The target is a SnoaL-like domain-containing protein from Agaricomycetes.

Target sequence: MPSSDPNAKNAAGLTPTESRSLSERQPEEHEKPILQAIRELYTSNPKESTYHVYAPDAIFHDPVGIAKGADAIRAQFNGLVKIFPRADIGKFRVLENPKTVPKSTILVDQDVSYFRDPKASGPTKTVNSLLTLHTNSSHQITEHHEEWDHKRETDASDGFLGYINEARKKLTASVTDMFVGKEPPKKA

Starting binder sequence: MDFEEFMRELIKTLKKVPEEEKMGVFMAFVRMYAKFNGMPSESELIRLLSVLQDEFGDSEFFNELL

The two are predicted to dock like this:
Amino acid sequence: MPSSDPNAKNAAGLTPTESRSLSERQPEEHEKPILQAIRELYTSNPKESTYHVYAPDAIFHDPVGIAKGADAIRAQFNGLVKIFPRADIGKFRVLENPKTVPKSTILVDQDVSYFRDPKASGPTKTVNSLLTLHTNSSHQITEHHEEWDHKRETDASDGFLGYINEARKKLTASVTDMFVGKEPPKKA
Amino acid sequence: MDFEEFMRELIKTLKKVPEEEKMGVFMAFVRMYAKFNGMPSESELIRLLSVLQDEFGDSEFFNELL
């Protein structure tokens, strides 16, 4: 989940105010295949070739959690298309790297409008995000961070699954509270 | 979308997809809900897990989810 501290540094090592203030630049030639794939992912139009930009052990990290490996990344974005058959990119700014951000890292400030009903006159939700894309010497993505409103995503290595596990424990504790209170969960 | 509609659409979609695709679809639905609403409340998640147990309790998907 997004950090509640508005001054926490995001994946680019910047506060949200700092990363929002960065100037836009033109992409380098070697960045263009990556940026094209990013556009495909965020317009609900991934293809087999889209995922070729990822290193095999790449990670994707957003407020919900971490996907480890190119296969997991593929499954998550392909699954998202089933829910949002239409998404439009409104803003797509490739940012100038400040001195503290390596030149191999690509920073993108984007707005994505998601449509639950693809025929709707307006989007269901528009999400601003900072994308921080680490790349290797072969120009493959090794880390893909998506941070809503440029805000730091903290500590979510077991994010969604940890949240599910907490809910499971509380489902069991809720039944226990009907009878005993703070006792350990009953076994099936 | 509210949590009840989210659950109905999730269950409907899970019933239509092959077993090996169910976890990916589940994760995508949760990601969608979080983008729009934030994470579900604890009581909403507890209710979701109870419904999933009822509908898919003997499936490999549900065993992996737990």

All structures and binding changes described here are computed predictions, not measurements.

## Mutant 1: A28I/R31L

On binder helix 2, A28 rests against target G79, while R31 meets target V64 and Q76 and forms a salt bridge with D62. The predicted effect is strongly negative, so the starting binder remains the working design. The mutant cannot be placed reliably. Isoleucine may crowd the target helix, and leucine cannot pair with D62; either could be responsible.

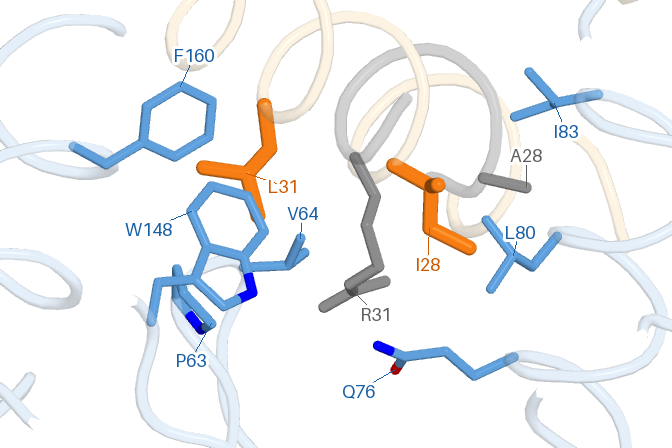
R31L and A28I near target V64, Q76, L80 and I83, with old side chains gray, new ones orange and target residues blue. Each close-up shows one of several predicted models, with close polar atoms joined by dashes; some don't hold up in repeat predictions, and the text doesn't count them.

## Mutant 2: I46Y/L66E

I46, on binder helix 3, contacts target A167, K170 and L171, and the terminal L66 lies against target R168. The predicted effect is neutral, and neither mutation is kept. Y46 loses target L171 but retains its other partners, while E66 only grazes N165 and R168. This edge of the interface seems tolerant.

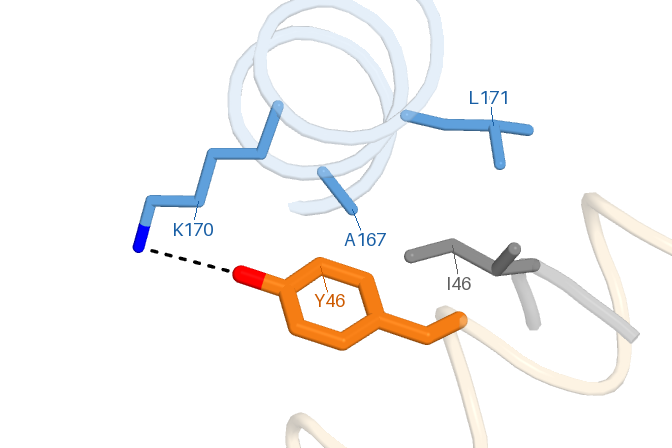
I46Y beside target A167, K170 and L171.

## Mutant 3: V30A/M32A

Within binder helix 2, V30 touches target F160, and M32 touches target I83 and F84. Shortening both has a negligible predicted effect, leaving the working design unchanged. The alanines reach the same partners, which suggests that a small nonpolar group suffices here.

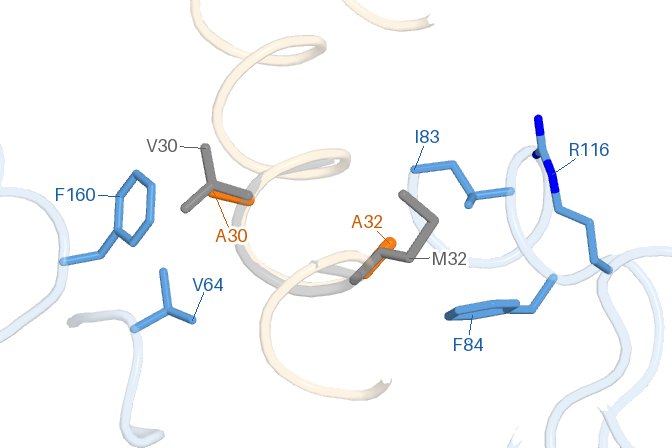
M32A and V30A with target I83, F84 and F160.

## Mutant 4: P40K/E42D

The binder's loop residue P40 makes a backbone hydrogen bond to target Y163, and E42 on helix 3 pairs with target K170. The predicted effect is neutral, and the mutant is set aside. K40 merely brushes Y163, but D42 preserves the salt bridge, so charge may matter more than length at position 42.

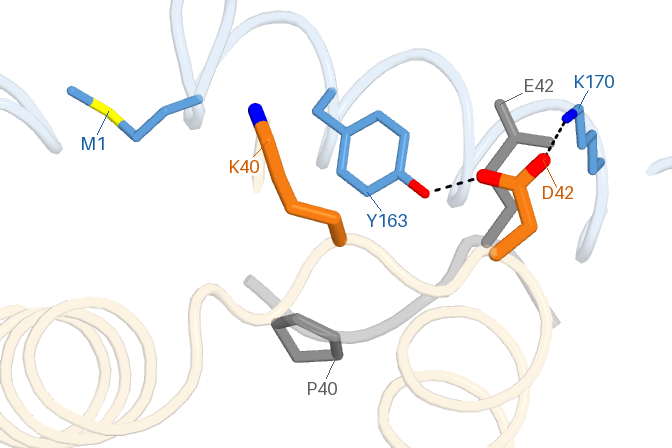
E42D and P40K near target Y163 and K170.

## Mutant 5: I46L/L49A

Binder I46 and L49 line a target helix, the first at A167, K170 and L171, the second at I164, A167 and R168. Little predicted effect follows, and the working design stands. L46 gives up target L171, and A49 holds only A167. New contacts elsewhere, including binder A28 with target L80, may compensate.

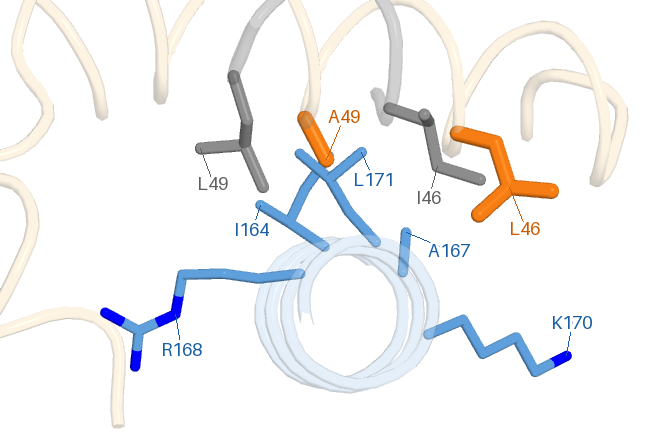
L49A and I46L along target I164, A167, R168, K170 and L171.

## Mutant 6: M32L/K35E

Binder M32 lies against target I83 and F84. K35, also on helix 2, rests on target Y114 and W148, hydrogen-bonds to Y114 and forms a salt bridge with E146. The predicted effect is negative, and both mutations are dropped. No dependable binding arrangement emerges. Since position 32 accepted alanine, the likelier cause is K35E, which would put like charges together at target E146.

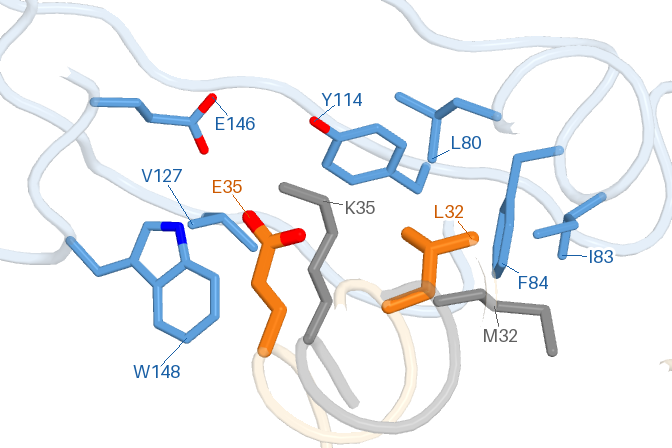
K35E and M32L among target I83, F84, Y114, E146 and W148.

## Mutant 7: K16E/G24K

Neither K16 on binder helix 1 nor G24 on helix 2 has a lasting target contact. The predicted effect is positive, and this becomes the working design. The new side chains also stay clear of the target. Elsewhere, binder R31 and M32 gain target L80, and M32 gains Y114, while some contacts with target I164 and L171 disappear. The benefit appears indirect.

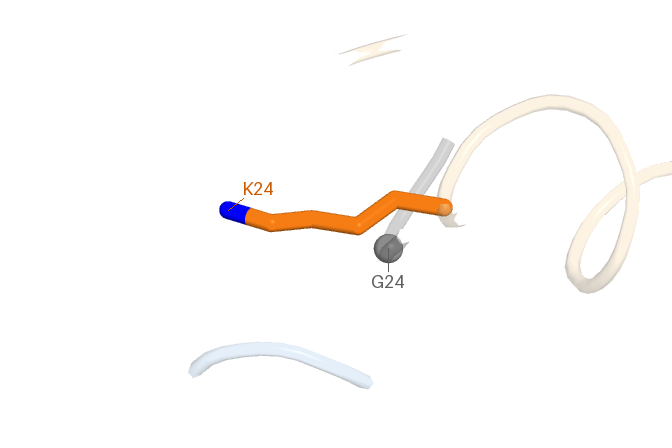
G24K, with no target residue close enough to be drawn.

## Mutant 8: F36V/E64A

At the end of binder helix 2, F36 nestles among target F84, Y114, T124, K125 and V127, with a backbone hydrogen bond to K125. E64, on helix 4, has no stable partner on the target. Here the predicted effect is negative, and the mutant is discarded. V36 only skims target T124 and K125, and A64 stays out of contact. Valine probably underfills the ring's space.

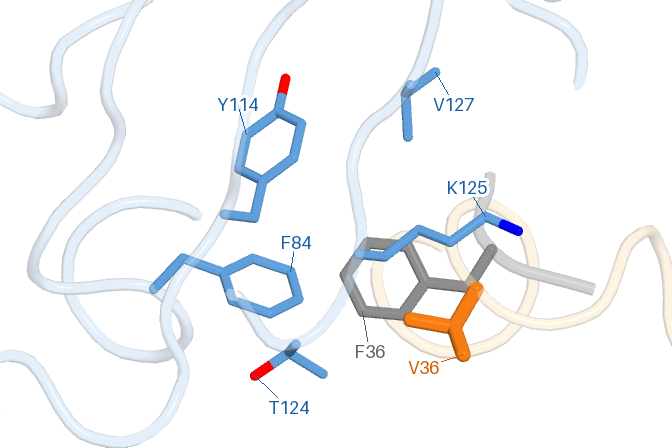
F36V with target F84, Y114, T124, K125 and V127.

## Mutant 9: E21D/F61Y

E21 on binder helix 2 forms a salt bridge with target K82, while F61 on helix 4 does not engage the target. The pair has a negative predicted effect and is not retained. Neither new residue holds a target contact. Aspartate may be too short to reach K82, although F61Y could also contribute.

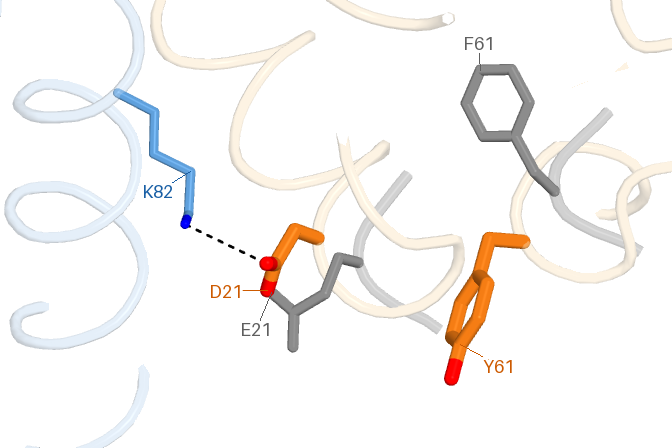
E21D and F61Y, shown with target K82.

## Mutant 10: F36V/F61Y

Binder F36 occupies the site around target F84, Y114 and K125, and F61 lies off the interface. The predicted effect is negative, so the working design stays. V36 touches target F84 and K125 but loses Y114, T124, V127 and the backbone hydrogen bond, and Y61 finds no partner. This repeat with a different companion strengthens the case against valine at 36.

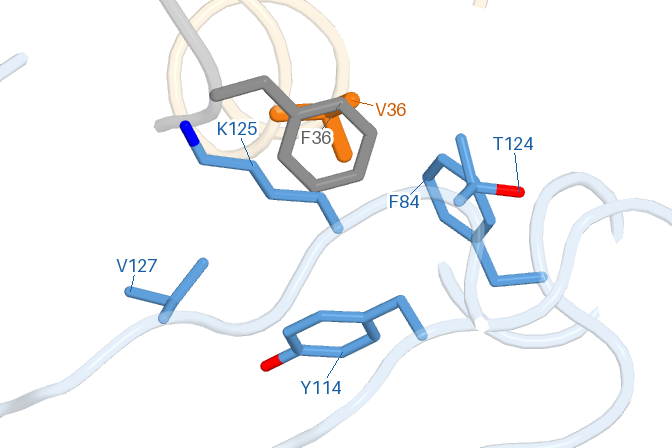
F36V beside target F84, Y114, T124, K125 and V127.

## Mutant 11: F29M/F61Y

F29 on binder helix 2 leans on target I83, whereas F61 has no target partner. A large negative effect is predicted, and neither mutation is adopted. The binder's position becomes uncertain. The rigid ring at 29 may support the binder's fold or its fit against I83, but the mutations are not separated.

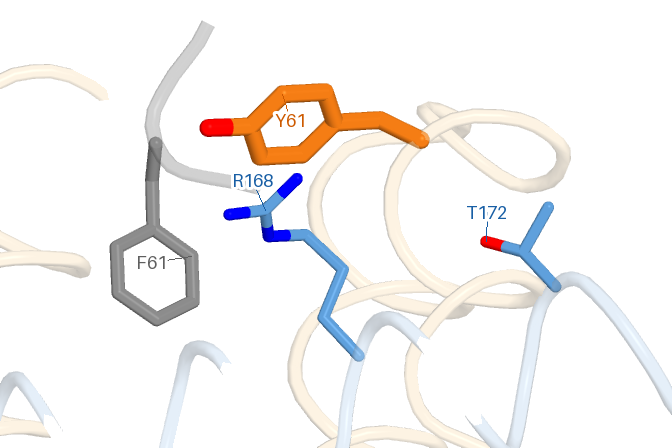
F61Y near target R168 and T172, with the mutant laid onto the earlier design's pose.

## Mutant 12: E9V/K24G

In the working design, E9 on binder helix 1 forms a salt bridge with target R116, and K24 makes no lasting contact. The predicted effect is positive, and both mutations are carried forward. V9 lies against R116, presumably along its hydrocarbon portion, and the restored G24 lightly touches target A75 and Q76. Binder M1 gains target R116, and binder V17 gains target K82, which loses its salt bridge to E21. Nonpolar contact may be replacing exposed ion pairs, though neither mutation can be credited alone.

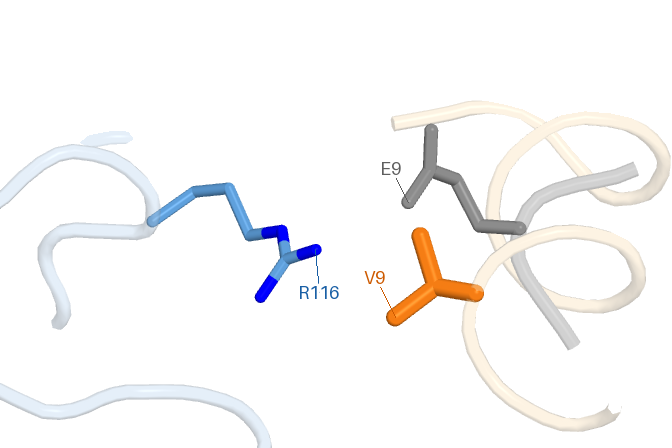
E9V next to target R116.

## Mutant 13: V30T/F36M

Binder V30 contacts target F160, while F36 contacts target F84, Y114, T124 and K125. The predicted effect is strongly negative, and the mutant is rejected. T30 still meets F160, but M36 retains only F84 and T124 and loses the backbone hydrogen bond. Like valine, methionine seems a poor substitute for the ring, though threonine's hydroxyl beside F160 may add a penalty.

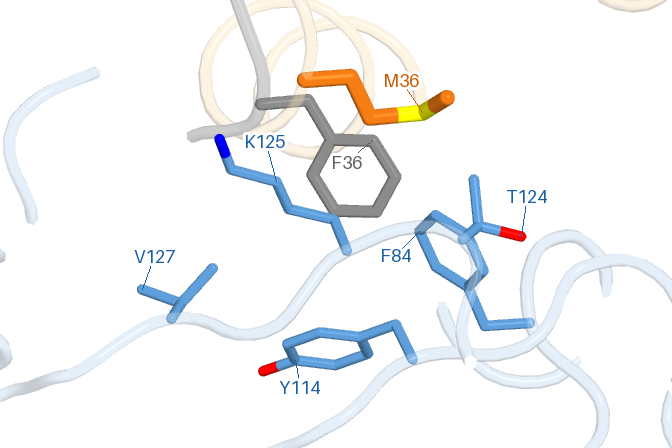
F36M among target F84, Y114, T124, K125 and V127.

## Mutant 14: F29M/L49A

Binder F29 sits against target I83, and L49 against target A167 and R168. Together the mutations have a markedly negative predicted effect and are dropped. M29 still touches I83, while A49 makes only glancing contacts. L49A was tolerated in mutant 5, so suspicion falls on F29M, although its own contacts do not explain the loss.

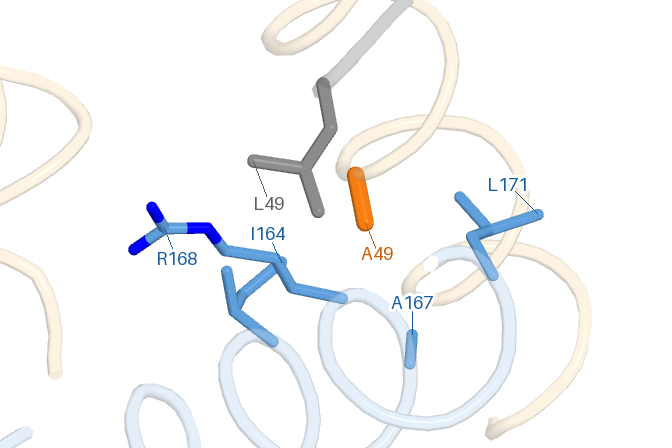
L49A facing target I164, A167, R168 and L171.

## Mutant 15: V9K/L45V

Binder V9 touches target R116, and L45 on helix 3 touches target Y163, I164 and A167. The predicted effect is negative, leaving the working design in place. V45 keeps leucine's partners, but K9 scarcely reaches R116, and binder F36 loses its hydrogen bond to target K125. Repulsion between lysine and arginine is a plausible cause.

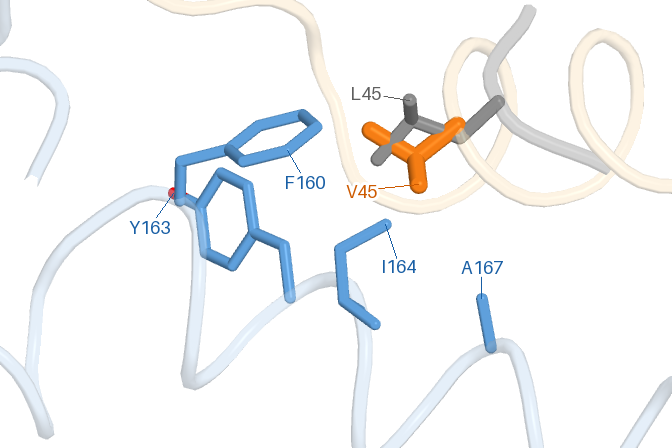
L45V with target F160, Y163, I164 and A167.

## Mutant 16: L45V/F61Y

Binder L45 rests on target Y163, I164 and A167, while F61 remains outside the interface. This combination has a positive predicted effect and becomes the working design. V45 holds the same partners, and Y61 has none. Binder V30 gains target I164, binder A34 gains target M1, and binder E21 pairs with target K82 again. A subtle repositioning may be responsible. The result also suggests that the earlier losses involving L45V or F61Y came from their companion mutations.

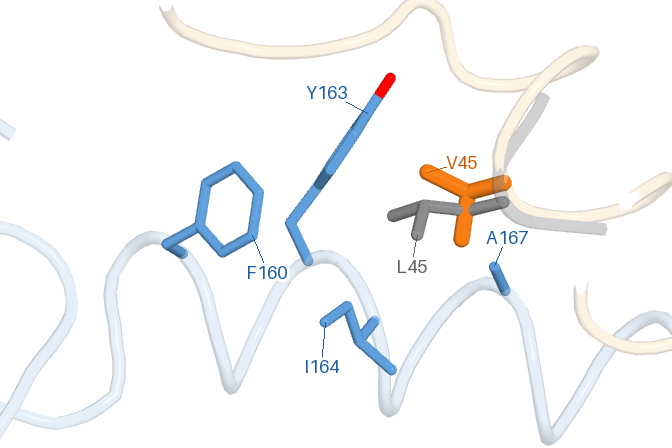
L45V against target F160, Y163, I164 and A167.

## Mutant 17: M1R/F62D

The binder's own M1 contacts target F84, R116 and T124, while F62 on helix 4 has no persistent target contact. The predicted effect is negative, and neither change is kept. Neither new residue engages the target, and binder F6 loses target F84. Arginine may be repelled by R116, and aspartate could disturb the binder's own packing.

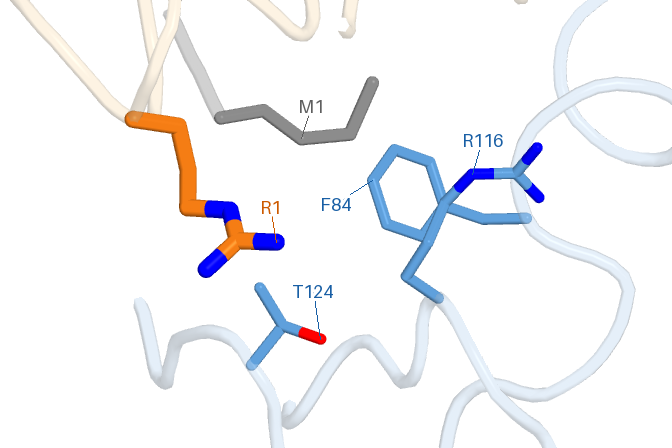
M1R near target F84, R116 and T124.

## Mutant 18: A28G/F62Y

Binder A28 fits against target G79 and L80, and F62 stays clear of the target. The predicted effect is strongly negative, so the working design is unchanged. G28 only brushes target Q76, L80 and I83, Y62 makes no contact, and binder M1 and F6 both lose target F84. Glycine removes a close-fitting methyl group and may loosen helix 2. Together with mutant 1, this hints at a narrow size preference.

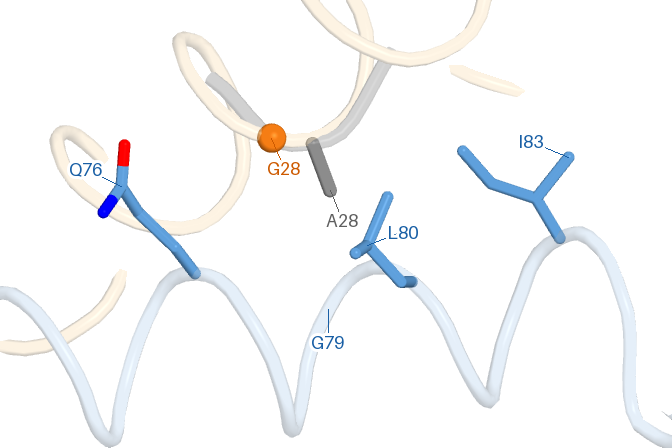
A28G beside target Q76, G79, L80 and I83.

## What the predictions favor

The best design overall is mutant 16, which carries E9V/K16E/L45V/F61Y and has a confidently modelled interface. Relative to the start, the predicted effect is strongly positive.

Final binder sequence: MDFEEFMRVLIKTLKEVPEEEKMGVFMAFVRMYAKFNGMPSESEVIRLLSVLQDEFGDSEYFNELL

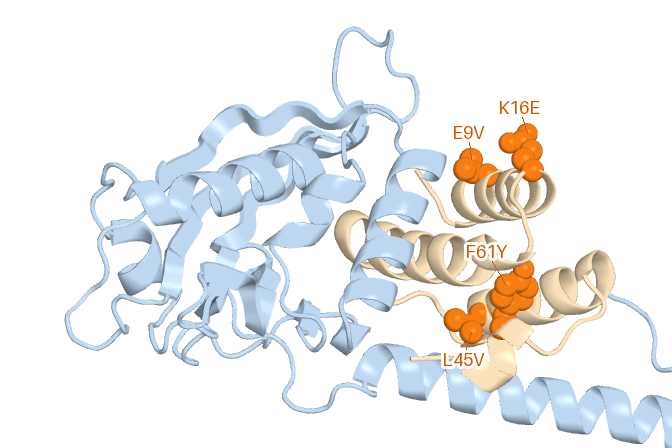
The final complex, with the target pale blue, the binder pale orange and side chains that differ from the start as orange spheres.

Because mutations came in pairs, these preferences are inferences. Binder helix 2 carries the core of the modelled interface. The predictions favor alanine at 28 against target G79 and L80, positive side chains at 31 and 35 facing target D62 and E146, and phenylalanine at 36 beside target F84 and Y114. Phenylalanine is also favored at 29, perhaps for structural support.

Around that core, nonpolar residues suit binder positions 1 and 9 near target R116, and 30 and 45 near target F160, Y163 and I164. Either acidic residue at binder position 42 can pair with target K170, and positions 32, 46 and 49 allow some variation in size.

The predictions disfavor positive charges near target R116, loss of the basic residues at binder positions 31 and 35, smaller replacements for binder F29 or F36, and either glycine or a bulky side chain at binder position 28.